The target is a 4Fe-4S ferredoxin-type domain-containing protein from the TACK group.

Target sequence: MVLSPLGYARFPNLAREKCLKCWLCVYECPVEFPLPDTFNKEPVVLEEVSYKPGGIILVAEQDIDAELASILSDKLGTGLLVIRGIKNRYTHGGPIDEKSVKKIKKRLAKAELALAVSPETAHTLNINPLILKLPALGVKVSYAGPVHIPCLLRKYKDELLDALEKLGVALTSINEECVKLSMKKDVLYLCPEAKNRGGKVVYDLLLSSMGTH

Starting minibinder: MSLEEQFRELLRELNRSDESIREKHKRMLKFLADNEPTFEDLERLIDVLPEELDDSELAEKFARHLSWVIAFAGNGDEEFLKNFYELVRKHQ

This is the structural model for those sequences.
Amino acid sequence: MVLSPLGYARFPNLAREKCLKCWLCVYECPVEFPLPDTFNKEPVVLEEVSYKPGGIILVAEQDIDAELASILSDKLGTGLLVIRGIKNRYTHGGPIDEKSVKKIKKRLAKAELALAVSPETAHTLNINPLILKLPALGVKVSYAGPVHIPCLLRKYKDELLDALEKLGVALTSINEECVKLSMKKDVLYLCPEAKNRGGKVVYDLLLSSMGTH
Amino acid sequence: MSLEEQFRELLRELNRSDESIREKHKRMLKFLADNEPTFEDLERLIDVLPEELDDSELAEKFARHLSWVIAFAGNGDEEFLKNFYELVRKHQ
Repeated sequence: MVLSPLGYARFPNLAREKCLKCWLCVYECPVEFPLPDTFNKEPVVLEEVSYKPGGIILVAEQDIDAELASILSDKLGTGLLVIRGIKNRYTHGGPIDEKSVKKIKKRLAKAELALAVSPETAHTLNINPLILKLPALGVKVSYAGPVHIPCLLRKYKDELLDALEKLGVALTSINEECVKLSMKKDVLYLCPEAKNRGGKVVYDLLLSSMGTH
Repeated sequence: MSLEEQFRELLRELNRSDESIREKHKRMLKFLADNEPTFEDLERLIDVLPEELDDSELAEKFARHLSWVIAFAGNGDEEFLKNFYELVRKHQ
């Protein structure tokens, strides 16, 4: 295959099943065109799994971070909303059922602040990621070294770097490699899905810190 | 007039326009939805972008977008292309 004059590679055998479903193409698109929605005609329906009210409410995904979120909710004294469907969307692609999003967000409207534990959840519901607000919740960690910045958090990069500094993370370099392709032993990861892939994640440091106090 | 020639005319019009990169990107997407190019046409349209469009950033971003559409369509999956064009129209 001949590369285009702009240096873009055409992938003669790239199939939809090889797509990482990382949504990077959406973030790089000037109109944020949701290309992965074309992968399926049937919308992904978000479903409520469980609900514990609170002024601050954590939002978790049953198949990504519900166990972590439950522990965090207890230790931080927050509410907790657990939903299903986010994992499926980021595994298979496809459009989101907007009525189900509205129903979920109606639950969140009663809270003063809703915080998504995983970047995928923050992206899908358009709510603040928990990692950005951890310093305001009075918690600290101790870490110096490389930190992975998830694609889904790139739009918050300045705020994220500030939050990491306040949290106690002395970052030495930034890693932006896709976690679905590569996991590094000596890098701190910010998303719960990285833990499911064997990575060292900031939430483990956080829970250790809170367990000593 | 061929689809390629129609696209070149659009791109020349975009060169003269003071619209934002976002608005120009939207117009190129609308062109795709209005004409529903085949898989083969999309490959030719990618090659036209650097030839006709003065704004290299816009050309690069749209060419990358089309490259992803082509890659996801695989070996000419016309149903995928129809879904793509339907989504473009919905997103307009």

All structures and effects on binding described here are computed rather than measured.

Carrying R64->Y and A71->L, both in helix 4, the binder is predicted to be far weaker than the starting template. R64 forms a salt bridge with target E28, which tyrosine cannot replace, and A71 lies against target L14, where leucine needs more room. No reliable complex emerges, so either could be responsible.

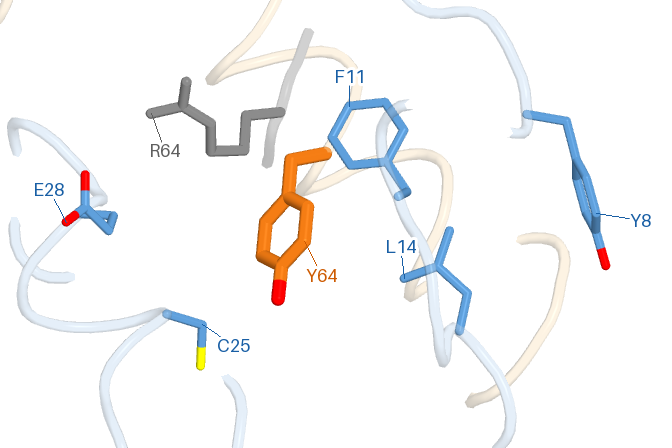
R64->Y near target Y8 and E28, with the old side chain gray, the new one orange and target residues blue. Dashes in these pictures mark polar contacts in a single prediction; the text goes by what most predictions agree on, which may be fewer bonds.

Once H65->V and N83->V are made, the binder is expected to grip far more loosely than the template. H65 in helix 4 rests on target F33, and N83 in helix 5 on target K41. Valine is short and favors helices poorly, which may matter, but the new binding mode is too uncertain to tell.

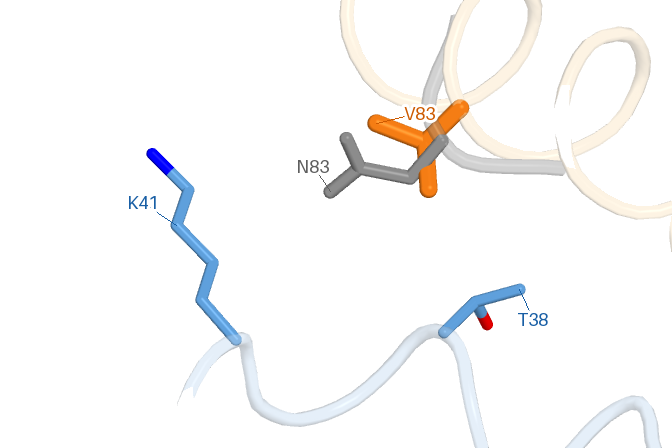
N83->V beside target T38 and K41.

Were the binder to take on E60->D and E79->L, the predicted result would be a loss of binding. E60 in helix 4 contacts target Y8 through packing and a backbone hydrogen bond, while E79 in helix 5 only grazes target K41. Shortening residue 60 may weaken its packing, although this design cannot be placed reliably on the target.

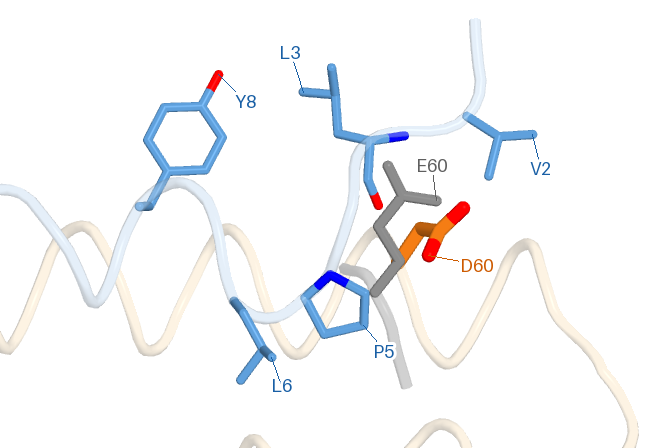
E60->D near target L6 and Y8.

With H25->F and S67->R, the binder is modelled as far stronger, and this design becomes the template. In helix 2, F25 covers target C29, P30 and V31 as histidine did, but its nonpolar ring plausibly suits that hydrophobic loop better. In helix 4, where serine had no lasting contact, R67 reaches target Y8 with packing and a backbone hydrogen bond, despite the like charge of target R10 nearby. Binder H65 also gains target L35. Neither substitution can be credited alone.

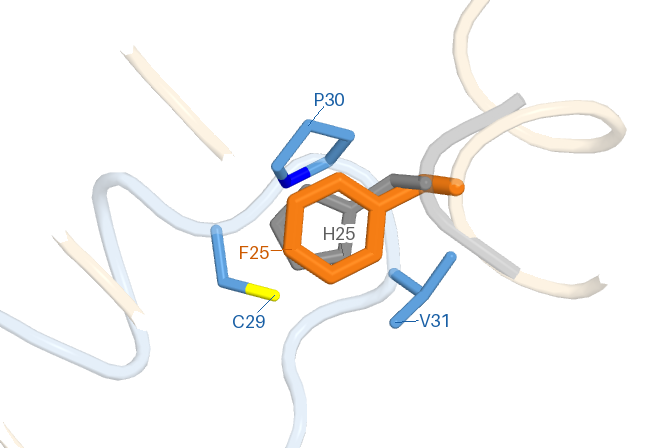
H25->F against target C29, P30 and V31.

After R22->L and F25->Y in helix 2, the predicted grip is far looser than the template's. Leucine cannot supply R22's hydrogen bond to the backbone of target P30, and tyrosine brings a hydroxyl to the nonpolar patch at target C29 to V31. Either might be costly, but no dependable complex is obtained.

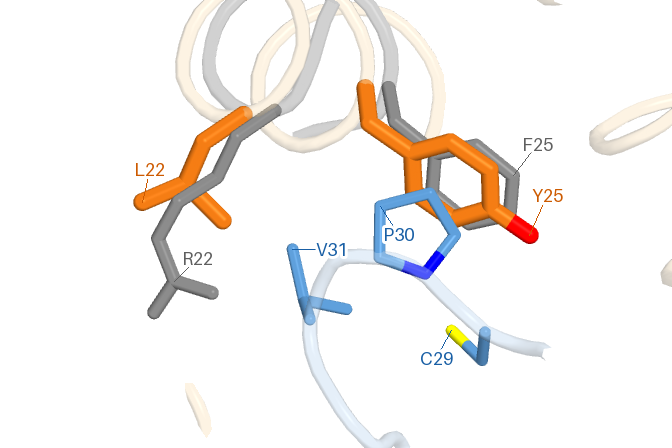
F25->Y and R22->L beside target C29, P30 and V31.

Introducing R64->K and D77->Y would bring a large predicted loss of binding. K64 keeps the salt bridge to target E28, whereas the loop residue Y77 gives up aspartate's bridge to target R16 and finds no steady partner. The binder shifts, and its F72 and F80 also lose contact with R16, suggesting that the acid helps hold this region together.

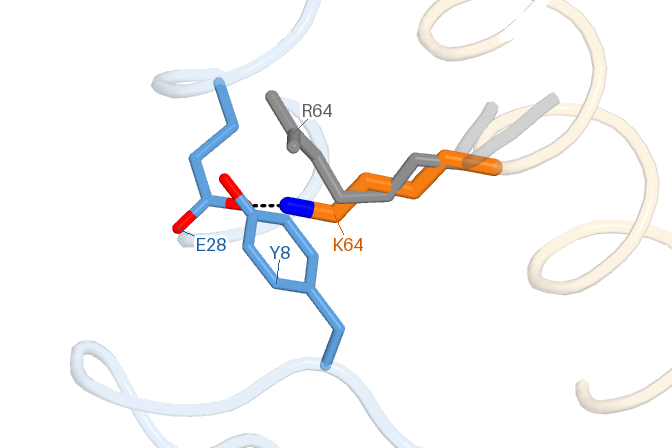
R64->K near target Y8 and E28.

Carrying R67->L and F72->D in helix 4, the binder is predicted to be weaker than the template. L67 loses arginine's contacts with target Y8. D72 still hydrogen-bonds to the backbone of target R16, but abandons the ring's packing on target C19, L35 and F39 and puts a negative charge near target E17. The binder settles differently, and its new contacts apparently fail to compensate.

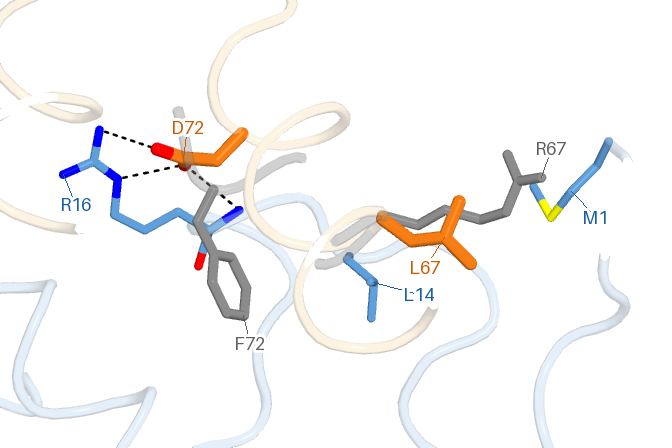
F72->D and R67->L near target L14 and R16, with the old binder superimposed on the new pose.

Once F84->Y and L87->T are made in helix 5, the binder is expected to grip more tightly, and this design becomes the template. Y84 stays on target F33 and L35 but leaves T38. The smaller T87 keeps target F33 and T38 while releasing P34 and D37. The reduced contact does not explain the gain.

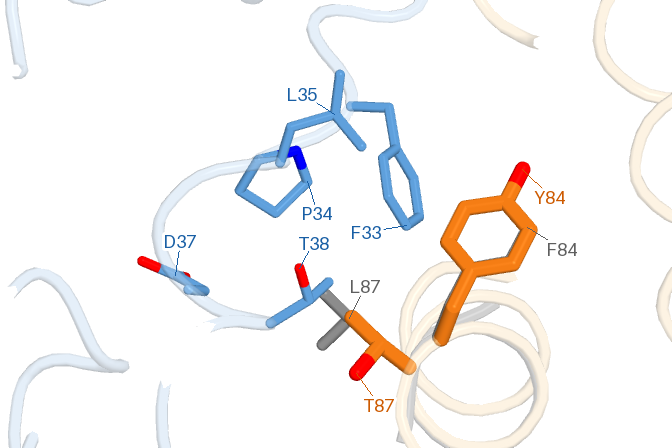
L87->T and F84->Y near target F33, L35 and T38.

Were the binder to take on G74->T and T87->M, predicted binding would decline. In the loop after helix 4, T74 adds packing on target A15 and hydrogen bonds to the backbone of target L14 and R16. M87 reaches target D37 and P95 and keeps T38, but leaves F33. Losing F33, or replacing a flexible glycine with a branched residue, may outweigh the additions.

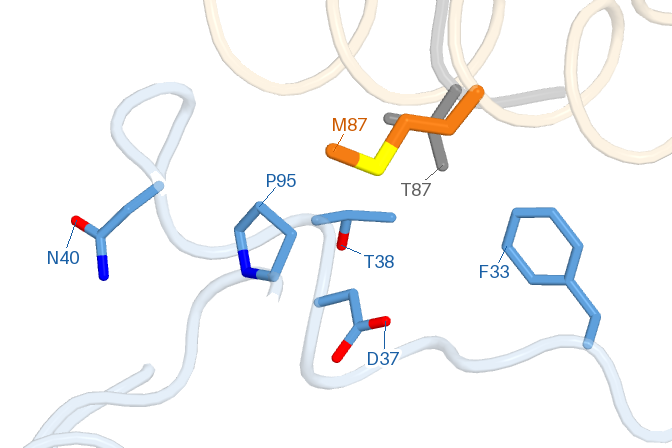
T87->M among target F33, D37, T38 and P95.

With I46->W and R67->Q, the binder is modelled as about equal to the template, which is kept. W46 in helix 3 spreads over target P5, R10 and F11, where isoleucine only brushed R10. Q67 trades packing on R10 for packing on target F11 and hydrogen bonds to the backbone of A9 and R10. Meanwhile binder Y84 loses target L35, which may offset any benefit.

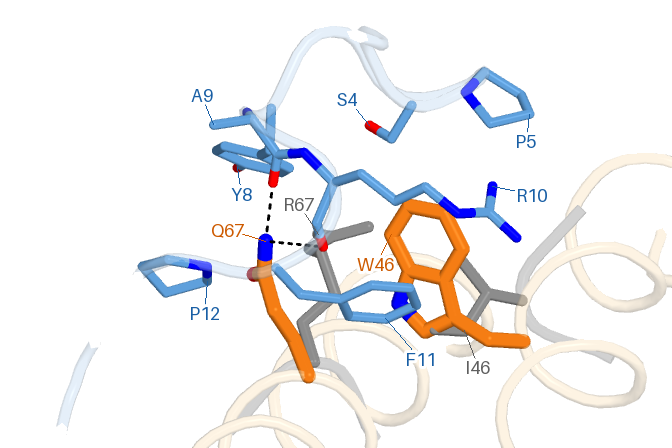
R67->Q and I46->W near target P5, A9, R10 and F11.

After I46->D and A71->P, the binder is expected to hold the target more loosely than the template does. D46 gains a salt bridge with target R10 and contact with F11, and P71 lies against target P12 and L14. However, binder F72 loses its backbone hydrogen bond to target R16, and binder F80 leaves target T38. Proline may distort helix 4 just before residue 72.

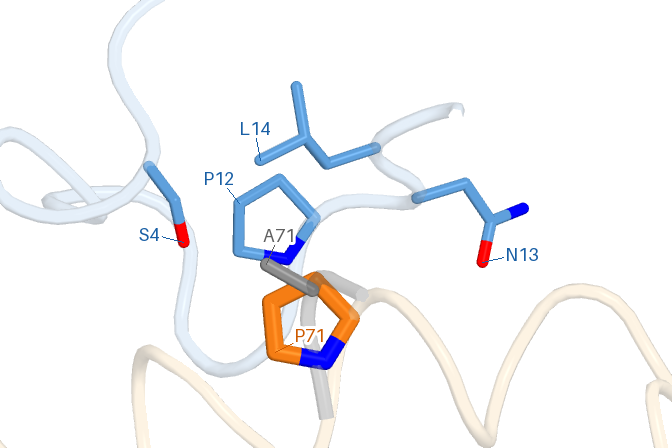
A71->P beside target P12 and L14.

Introducing G74->N and E86->M would leave predicted binding essentially unchanged, so the template stays. Unlike glycine, N74 touches target A15 and hydrogen-bonds to target E17 and the R16 backbone. M86 in helix 5 loses a marginal contact with target K41. The new hydrogen bonds may merely replace bonds to water.

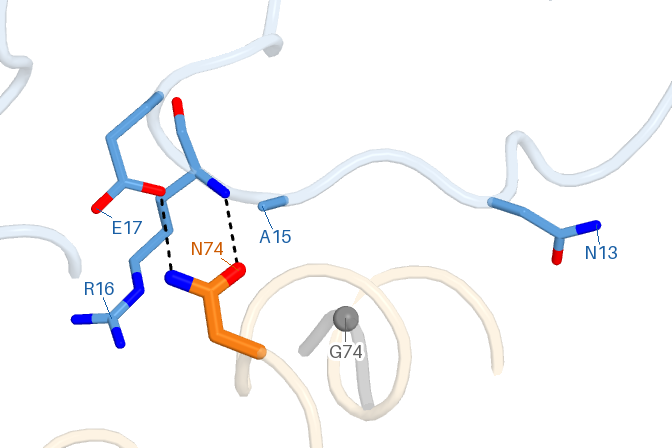
G74->N near target A15, R16 and E17.

Carrying Y84->F and H91->F in helix 5, the binder is predicted to be much like the template, which is retained. F84 meets target F33 and L35 just as tyrosine does. F91 keeps target F33 and P34, exchanging histidine's hydrogen bond to the backbone of target V31 for packing on that residue. Both positions seem to accept either ring.

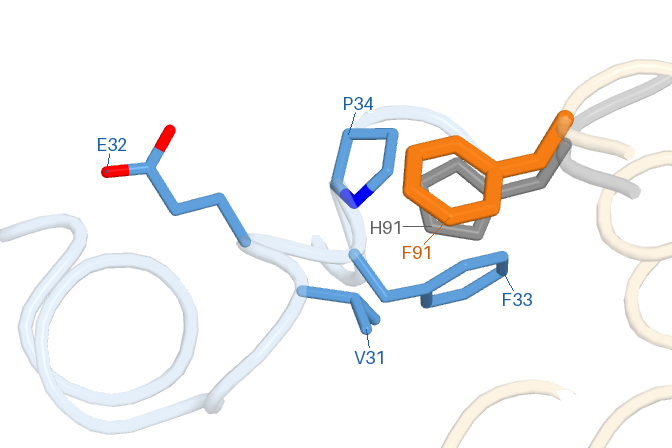
H91->F beside target V31, F33 and P34.

Once D47->F and V69->H are made, the computed grip is far looser than the template's. F47 in helix 3 loses a faint contact with target R10. H69 in helix 4 presses on target F33 and L35, which valine only skimmed at L35, while binder H65 and Y84 both lose L35. The larger, polar ring may crowd its neighbors off this hydrophobic patch.

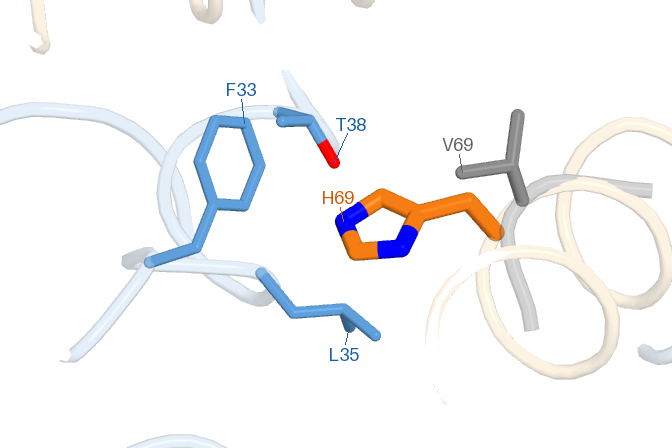
V69->H near target F33, L35 and T38.

Were the binder to take on W68->L and F80->Y, the predicted result would be improved binding, and this design becomes the template. L68 in helix 4 keeps target L35 but gives up tryptophan's contacts with target P5 and C25. Y80 in helix 5 preserves packing on target R16 and T38 and adds a hydrogen bond to T38. That bond or the reduced bulk at position 68 could explain the gain.

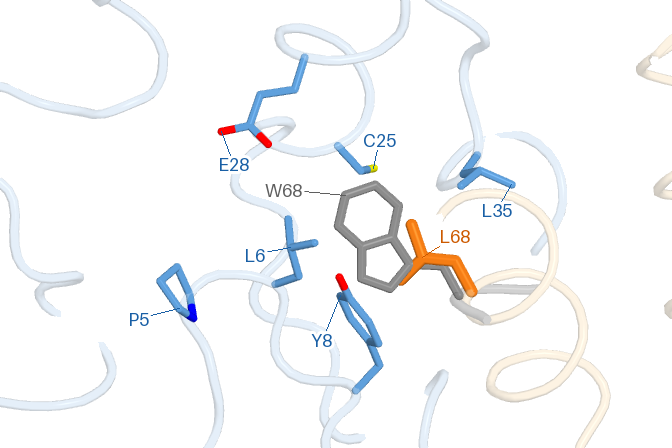
W68->L near target P5, C25 and L35.

With L68->M and G74->F, the binder is modelled as about as strong as the template, which stays. M68 retains target L35 and regains C25, while F74 only brushes target F11. Reaching C25 appears to matter little, and the new ring finds little to pack against.

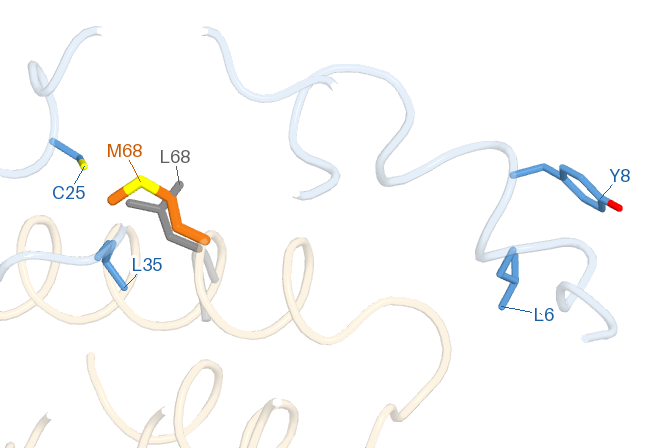
L68->M near target C25 and L35.

After R64->K and V88->Y, the expected grip is about as tight as the template's, and neither is carried forward. K64 keeps the bridge to target E28, and Y88 in helix 5 sits on target F33 as valine does, although binder K26 loses target V31 and binder H91 loses F33. Lysine's tolerance here points to D77->Y as the likelier cause of the earlier large loss, though the templates differ.

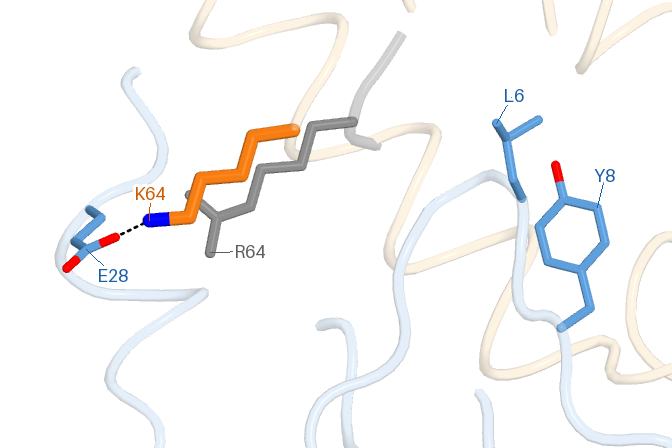
R64->K near target L6, Y8 and E28.

The best design carries H25->F, S67->R, W68->L, F80->Y, F84->Y and L87->T. It has a confidently modelled interface and is predicted to bind far better than the starting minibinder.

Final sequence: MSLEEQFRELLRELNRSDESIREKFKRMLKFLADNEPTFEDLERLIDVLPEELDDSELAEKFARHLRLVIAFAGNGDEEYLKNYYETVRKHQ

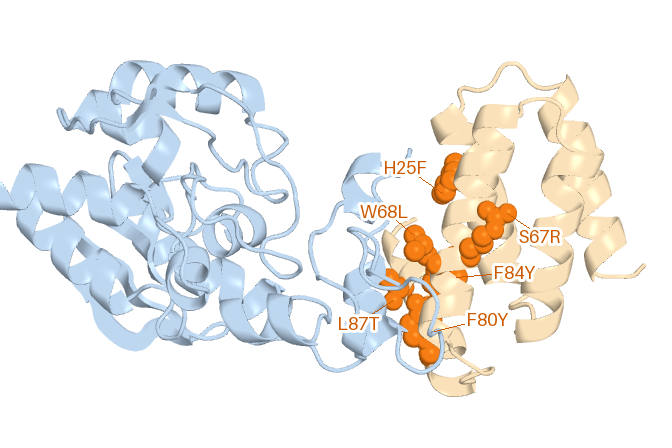
The final complex, with the target pale blue, the binder pale orange and side chains that differ from the start as orange spheres.

The predictions favor close hydrophobic cover of the target's C29 to L35 stretch, with polar contacts around it, although the paired substitutions leave individual contributions uncertain. On the binder, this means phenylalanine at 25 over target C29, P30 and V31, and at 72 against target C19, L35 and F39. Target F33 and L35 are covered by histidine at 65, leucine or methionine at 68, threonine at 87 and aromatic rings at 84 and 91. The favored polar contacts are binder R22 to the target P30 backbone, arginine or lysine at 64 to target E28, binder D77 to target R16, and binder Y80 to target T38.

The predictions argue against removing those charge pairs, placing an acid at 72 or proline at 71, and crowding position 69. Extra contacts from binder positions 46 and 74 bring no predicted gain in the combinations tried, so the fit around the central patch appears to matter more than a wider interface.